# Nanobody designs against a Flavobacterium prohead protease

The target is a prohead serine protease domain-containing protein from Flavobacterium.

Target sequence: MEIQVNKSVIREAVIRALTEENIKNREAEFVISTEAVDTYGTVFKINGWDLERYNRNPIVCYGHRSWDGNPDMIIGTSEVFVEGEQLIGKVRFEEEEVNPTAEKIWKKVQNGTLRMASIGANPKRGHWGDEKLGEDKDVVYFDESELLEWSIVPIGSNPDALKREAQTLEEIRTELIKDIKVNGPEKVGTPSLNIREREFLLTK

Starting nanobody, numbered sequentially rather than by an antibody scheme: EVQLVESGGGLVQAGGSLRLSCAASGSTVSGANVGWYRQAPGKQRVVVASILLDGLELYSNSVKGRFTISRDNAKNTVYLQMNSLKPEDTAVYYCWLKRQGEPKYWGQGTQVTVSS

Modelled complex:
Amino acid sequence: MEIQVNKSVIREAVIRALTEENIKNREAEFVISTEAVDTYGTVFKINGWDLERYNRNPIVCYGHRSWDGNPDMIIGTSEVFVEGEQLIGKVRFEEEEVNPTAEKIWKKVQNGTLRMASIGANPKRGHWGDEKLGEDKDVVYFDESELLEWSIVPIGSNPDALKREAQTLEEIRTELIKDIKVNGPEKVGTPSLNIREREFLLTK
Amino acid sequence: EVQLVESGGGLVQAGGSLRLSCAASGSTVSGANVGWYRQAPGKQRVVVASILLDGLELYSNSVKGRFTISRDNAKNTVYLQMNSLKPEDTAVYYCWLKRQGEPKYWGQGTQVTVSS
Repeated sequence: MEIQVNKSVIREAVIRALTEENIKNREAEFVISTEAVDTYGTVFKINGWDLERYNRNPIVCYGHRSWDGNPDMIIGTSEVFVEGEQLIGKVRFEEEEVNPTAEKIWKKVQNGTLRMASIGANPKRGHWGDEKLGEDKDVVYFDESELLEWSIVPIGSNPDALKREAQTLEEIRTELIKDIKVNGPEKVGTPSLNIREREFLLTK
Repeated sequence: EVQLVESGGGLVQAGGSLRLSCAASGSTVSGANVGWYRQAPGKQRVVVASILLDGLELYSNSVKGRFTISRDNAKNTVYLQMNSLKPEDTAVYYCWLKRQGEPKYWGQGTQVTVSS
């Protein structure tokens, strides 16, 4: 049973324990998605993540601040991959010489003061749970979702933070739509992503 | 006590439109997942549409493009705009509300009958 989706969503993520190799390489790993039911009554199927757009520019921000023109809020880049039944984001922090703010955030991650992340996603299709499959009929299962961005954040789920994050996420979604129109819709499937007037939802 | 009262049902010809309302009391529609189920004669209740606490709208394939769910937090009311109605849309429509940590609440239902 297919679901029409008309809005981007925000979800919480948490840090994994740092290893000695992580610390040596200025890296931290976050579990950015699992198949656990979230507080919204939704599940993101791990094998349904579309990482293509994110991987073209895989930046990690602090507090979703990539849109305000302050380059110091872009704190590093990440590799995003599936590991077992988890989607993992591994961020490598910029060196202090390049970005003193990234160094400060890296230090706070190491000492455990910062351990939360927030992901922005666009669910493309899904279904309400099917009891014949052992799913909860009151839960929505997203079969395909696009990763838009993820950021390290000081707090995850207070109502005021969700409101500000939702506003930022809508700006990201709007820019993705503009990119499709600028690059030409008749070039669907071209690596340059010549997608045209196709709205984000029309790529499916 | 949480109460959900549906209204706006009735008899309509195929191709017509209806707007259902669900007025809530004893709880708020803001900060909750809300939605509509329907039950046709002799069949089980099935999902129609939902709007999640973050504003995400979800529709079954059978109503996609024809029905629109919305809520008005100031009036504490959930709506279902039903356009291009078909005879197979004939059912009792139930509003529901679910808040984290609470049981799911149901309305008493409103009849929608679509004649050919």

Every structure and binding outcome here comes from a computed prediction, not a measurement.

## CDR2 and the target's N-terminal strand

The first design swaps two CDR2 residues of the binder, E57T and L58N. Predicted affinity decreases sharply, and the starting nanobody remains the incumbent. In the starting complex, E57 only grazes target Q4, V5 and N6, while L58 rests against target I3 and V140. The variant has no reliable pose to inspect. A polar asparagine would suit those aliphatic side chains poorly, which makes L58N the likelier cause, though neither swap is tested alone.

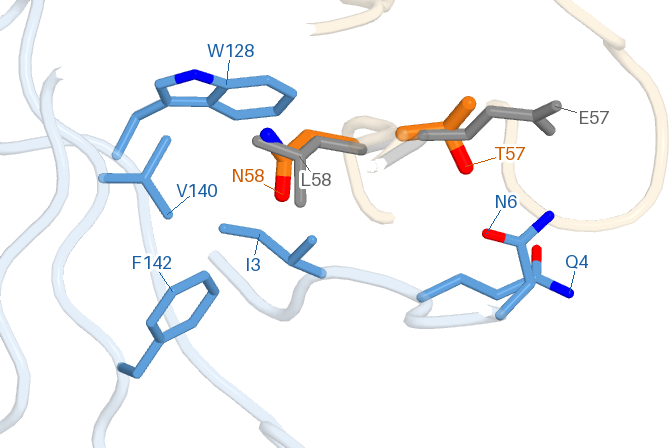
L58N and E57T overlaid on the incumbent's pose near target I3, Q4 and V140, with old side chains gray, new ones orange and target residues blue. Here and below, any dashes link polar atoms that lie close in one sampled model; the discussion ignores those that don't recur across predictions.

Next come S50N and E57G, both in CDR2. This design underperforms the incumbent in silico and is dropped. Binder S50 ordinarily lies against target W128, but the variant's placement is uncertain. Asparagine may fit less easily beside the indole ring, and glycine at 57 may loosen the backbone even though the glutamate it replaces makes little contact.

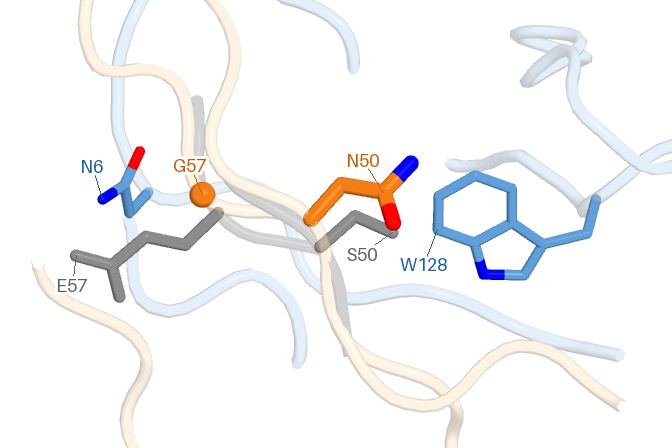
E57G and S50N, with target N6 and W128.

With L52I and Y59E in CDR2, the modelled interface deteriorates badly. The old contacts do not explain this: binder L52 merely brushes target Y40 and T42, and Y59 is just as marginal beside target E2, I3 and Q4. No dependable new pose emerges. These residues may help shape CDR2 itself, and the incumbent keeps both.

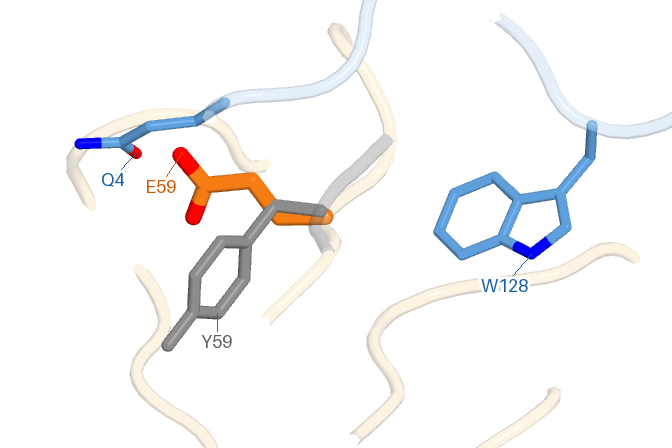
Y59E laid onto the incumbent's pose, with target Q4 and W128.

Another CDR2 design pairs S50F with E57N. It is predicted to diminish binding greatly, so the incumbent stands. The small serine against target W128 becomes a bulky ring, and the binder can no longer be placed with confidence. Both larger residues tried at 50 belong to weaker predicted binders, which suggests limited room, although each comes with a swap at 57.

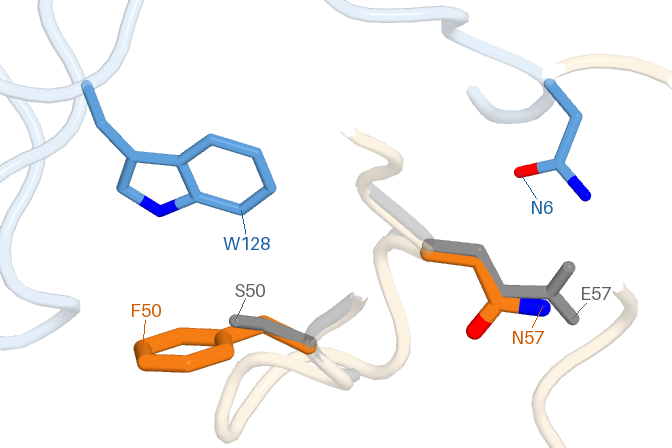
E57N and S50F superimposed on the incumbent's pose, beside target N6 and W128.

The CDR2 swaps L52R and Y59N underperform in silico by a wide margin and are discarded. Again the original residues have only glancing contacts and the variant lacks a trustworthy pose, so the cause is unclear. A long, charged side chain at 52 could disturb local packing, as could losing the aromatic ring at 59.

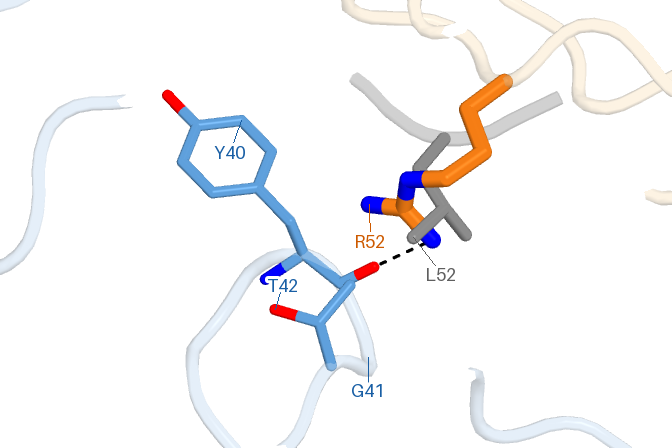
L52R near target Y40, G41 and T42.

L56Q and L58D replace two CDR2 leucines, and predicted affinity decreases steeply. In the incumbent, which is retained, L56 nestles among target V5, K7, V9 and F142, while L58 covers target I3 and V140. The variant finds no convincing position. Burying an amide and a carboxylate on this largely nonpolar surface would cost them their hydration with little in return, a reading that also fits L58N.

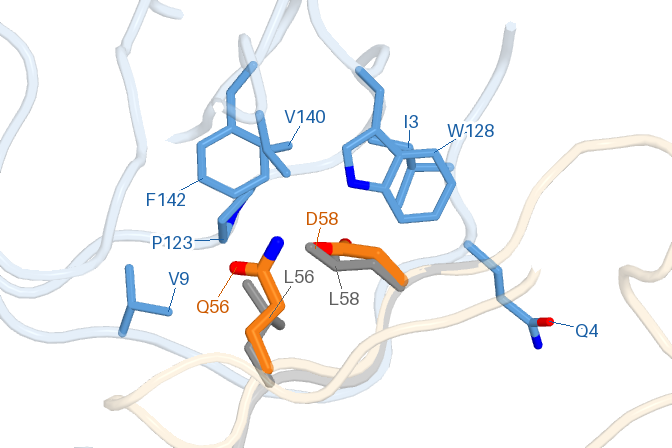
L58D and L56Q overlaid on the incumbent's pose, among target I3, V9, V140 and F142.

## Around target R11 and Y40

The next design carries L53S and D54E in CDR2. The modelled interface improves, and this becomes the incumbent. Binder L53 had leaned on target Y40, which S53 scarcely reaches. E54 keeps the aspartate's salt bridge to target R11 and its contact with Y40, and the longer side chain also meets target V9. Elsewhere, binder S50 gains a hydrogen bond to target W128, and binder L52 settles against the same residue. Glutamate's extra reach is a plausible reason, but its effect cannot be separated from that of L53S.

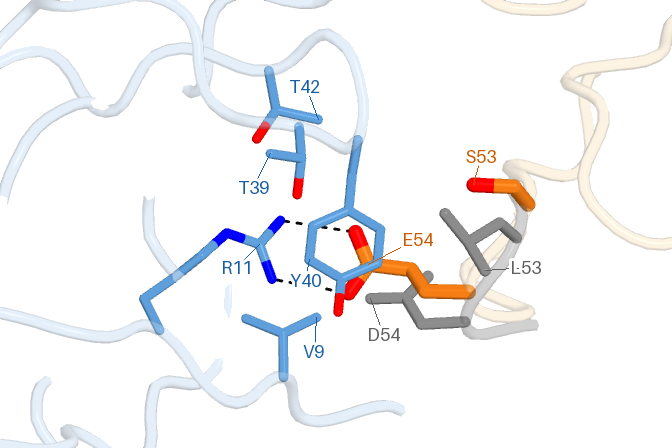
D54E and L53S, with target V9, R11 and Y40.

On that background, E54S in CDR2 and Q100P in CDR3 are predicted to diminish binding, and neither is kept. S54 still touches target Y40 but loses both V9 and the salt bridge to R11. Binder Q100 had skimmed target D38 through G41, whereas P100 makes no consistent contact. The hydrogen bond from binder S50 to target W128 also disappears. The missing charge pair is the most direct explanation, though proline may also alter CDR3.

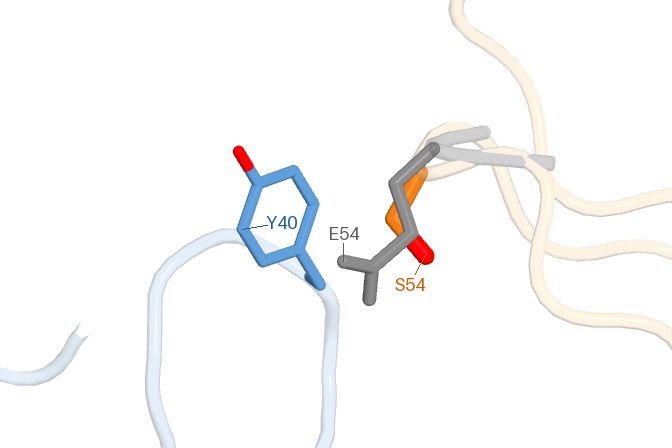
E54S beside target Y40, with the old binder laid onto the new pose.

## The surface around target G126 and W128

L58M in CDR2 is combined with W96T in CDR3. Predicted affinity increases greatly, making this the incumbent, with S53 and E54 carried along. M58 retains the leucine's contacts with target M1, I3 and V140 and adds G126. Binder W96 had rested against target W128, while T96 has no lasting contact with the target.

The pose also shifts. Binder N33 and K98 now lie against target W128, while S50 and L52 stop packing there, and L52 picks up target F142. The salt bridge from binder K104 to target D138 is lost. Flexible methionine may follow the nonpolar surface more closely, and removing a bulky tryptophan may let the binder settle differently around W128. Either swap, or both, could account for the gain.

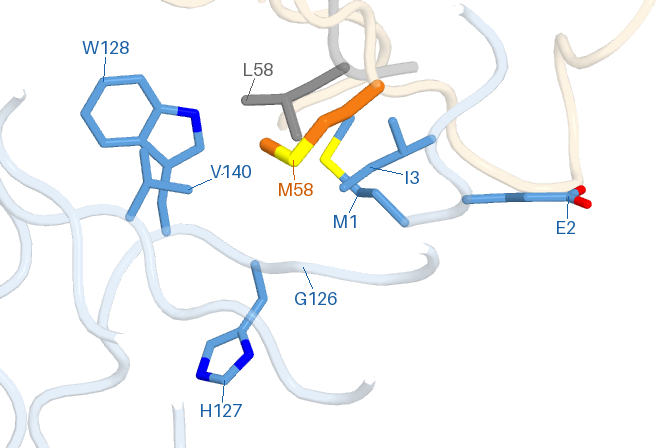
L58M among target M1, I3, G126, W128 and V140.

## Backbone contacts at target Y40, Q4 and E2

N33I in CDR1 comes with E57N in CDR2. The design falls far short of the incumbent in silico and is set aside. Binder N33 hydrogen-bonds to the backbone of target Y40 and touches W128, while E57 by now pairs backbone to backbone with target Q4. The variant's pose is unreliable, but asparagine at 57 could in principle keep a backbone bond, whereas isoleucine at 33 has no polar side chain to offer. That points toward N33I, although E57N has not been tried alone.

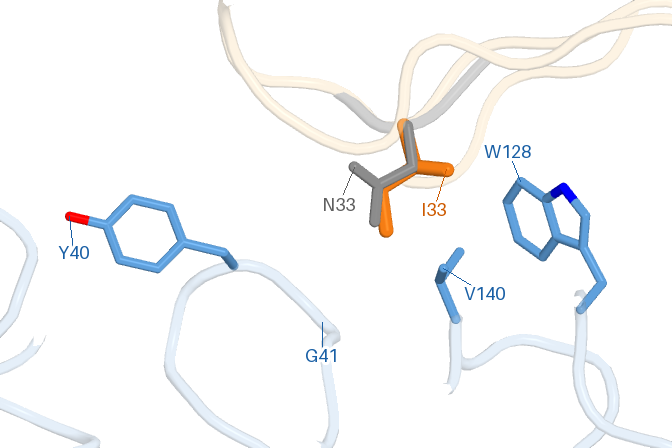
N33I superimposed on the incumbent's pose, near target Y40, G41 and W128.

Under the CDR2 swaps E57P and Y59F, the modelled interface deteriorates severely, leaving the incumbent in place. The backbones of binder E57 and Y59 bond to those of target Q4 and E2, much as neighbouring β-strands do, and Y59 also lies against Q4. No credible pose is found for the variant. Proline lacks an amide hydrogen and restricts the backbone, so it could break this pairing. Loss of the tyrosine hydroxyl may contribute too.

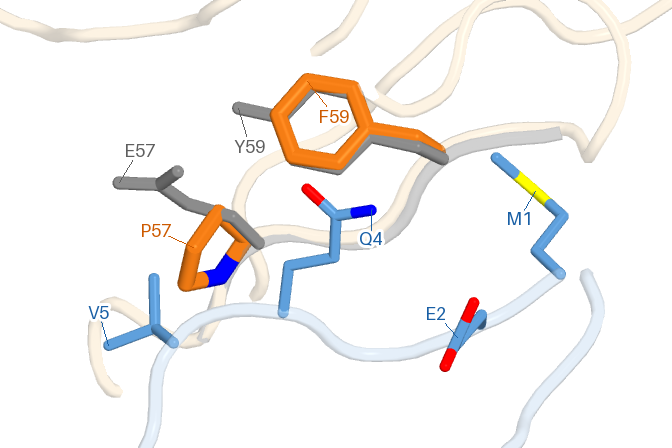
Y59F and E57P laid onto the incumbent's pose, along target M1, E2, Q4 and V5.

## CDR2 and CDR3 side chains across the site

S53Y in CDR2 and K98R in CDR3 are together predicted to diminish binding markedly, and are not carried forward. Binder S53 has little contact with target Y40, while K98 lies against target W128 and D138. The variant cannot be positioned reliably. Arginine preserves the charge, but its broad guanidinium group may not fit where lysine does. Tyrosine at 53 might instead crowd Y40, although the starting design accommodated leucine there.

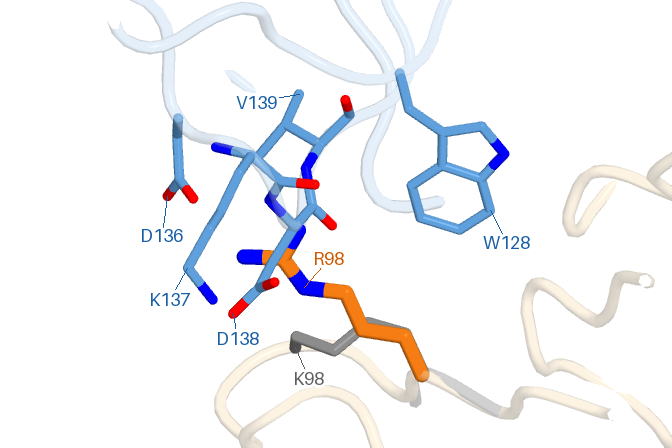
K98R overlaid on the incumbent's pose, near target W128, K137 and D138.

With L56I and E57K in CDR2, predicted affinity is essentially unchanged, and the incumbent stays. I56 keeps the leucine's contacts with target I3, V9 and F142 but gives up K7 and P123. K57 makes the same backbone hydrogen bond to target Q4 despite the reversed charge. This suggests that hydrophobic character matters more than exact shape at 56, and backbone pairing more than charge at 57.

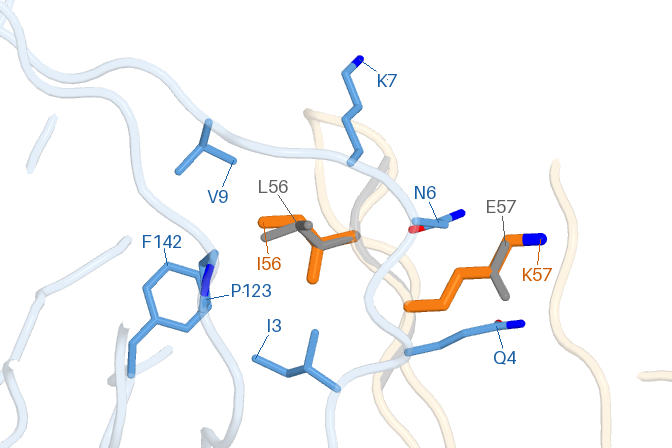
L56I and E57K, with target I3, Q4, K7, V9, P123 and F142.

A design with E54P and M58L, both in CDR2, heavily underperforms in silico and is dropped. In the incumbent, E54 forms a salt bridge with target R11, touches V9 and Y40, and hydrogen-bonds through its backbone to K7. M58 spans target M1, I3, G126 and V140. The variant yields no dependable pose. Since leucine at 58 supported a defined interface earlier, proline is the stronger suspect, as it removes the charge and constrains the loop.

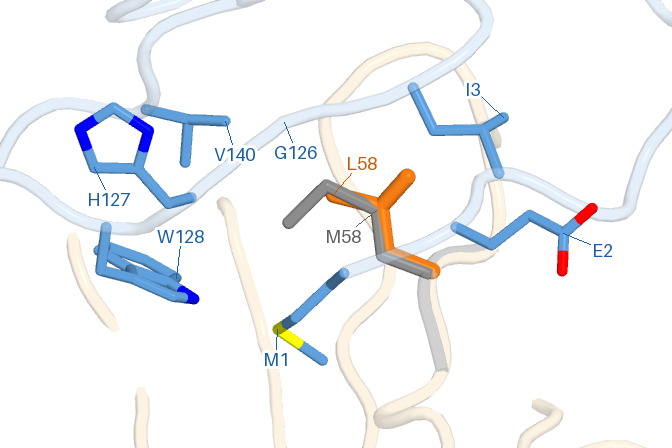
M58L superimposed on the incumbent's pose, among target M1, I3, G126 and V140.

Pairing E54P in CDR2 with K98R in CDR3 produces a large decrease in predicted affinity, and the incumbent holds. The swaps alter both the partner of target R11 and the lysine against target W128 and D138, and the resulting placement is uncertain. Each swap has already appeared in another design with much weaker predicted binding, but never alone, so their shares are unresolved.

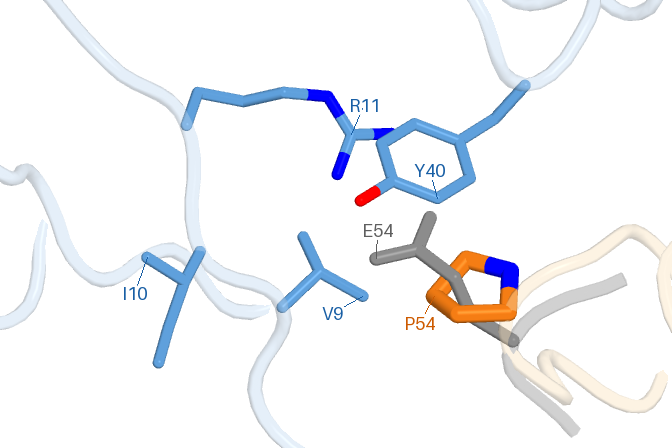
E54P laid onto the incumbent's pose, beside target V9, I10, R11 and Y40.

## The whole interface

The best design overall carries L53S, D54E, L58M and W96T. It far outperforms the starting nanobody in silico, and its interface is predicted with confidence.

Its sequence: EVQLVESGGGLVQAGGSLRLSCAASGSTVSGANVGWYRQAPGKQRVVVASILSEGLEMYSNSVKGRFTISRDNAKNTVYLQMNSLKPEDTAVYYCTLKRQGEPKYWGQGTQVTVSS

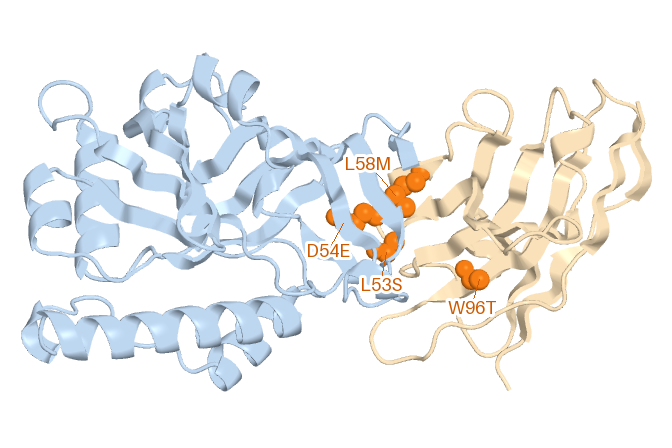
The whole final complex, with the target pale blue, the binder pale orange and the side chains that differ from the start as orange spheres.

The predictions favor a binder whose CDR2 carries most of the interface. They favor hydrophobic side chains at three positions: leucine at 52 against target V140 and F142, leucine or isoleucine at 56 against target I3, V9 and F142, and methionine at 58 across target M1, I3, G126 and V140. Glutamate at 54, alongside serine at 53, reaches both target R11 and V9. Binder 57 and 59 should keep their backbone pairing with target Q4 and E2, with glutamate or lysine at 57 and tyrosine at 59.

Around target W128, the favored arrangement has a small hydrogen-bonding serine at binder 50, lysines at 98 and 104, threonine rather than tryptophan at 96, and an asparagine at 33 that also bonds to the backbone of target Y40. At the edges, binder K64 forms a salt bridge with target E2, and binder Q100 bonds to the backbone of target D38.

The predictions disfavor polar or charged residues at binder 52, 56 and 58, bulk at 50, a nonpolar residue at 33, loss of the acid at 54, and proline at 54 or 57. Because every swap comes paired with another, these preferences are inferences about individual positions.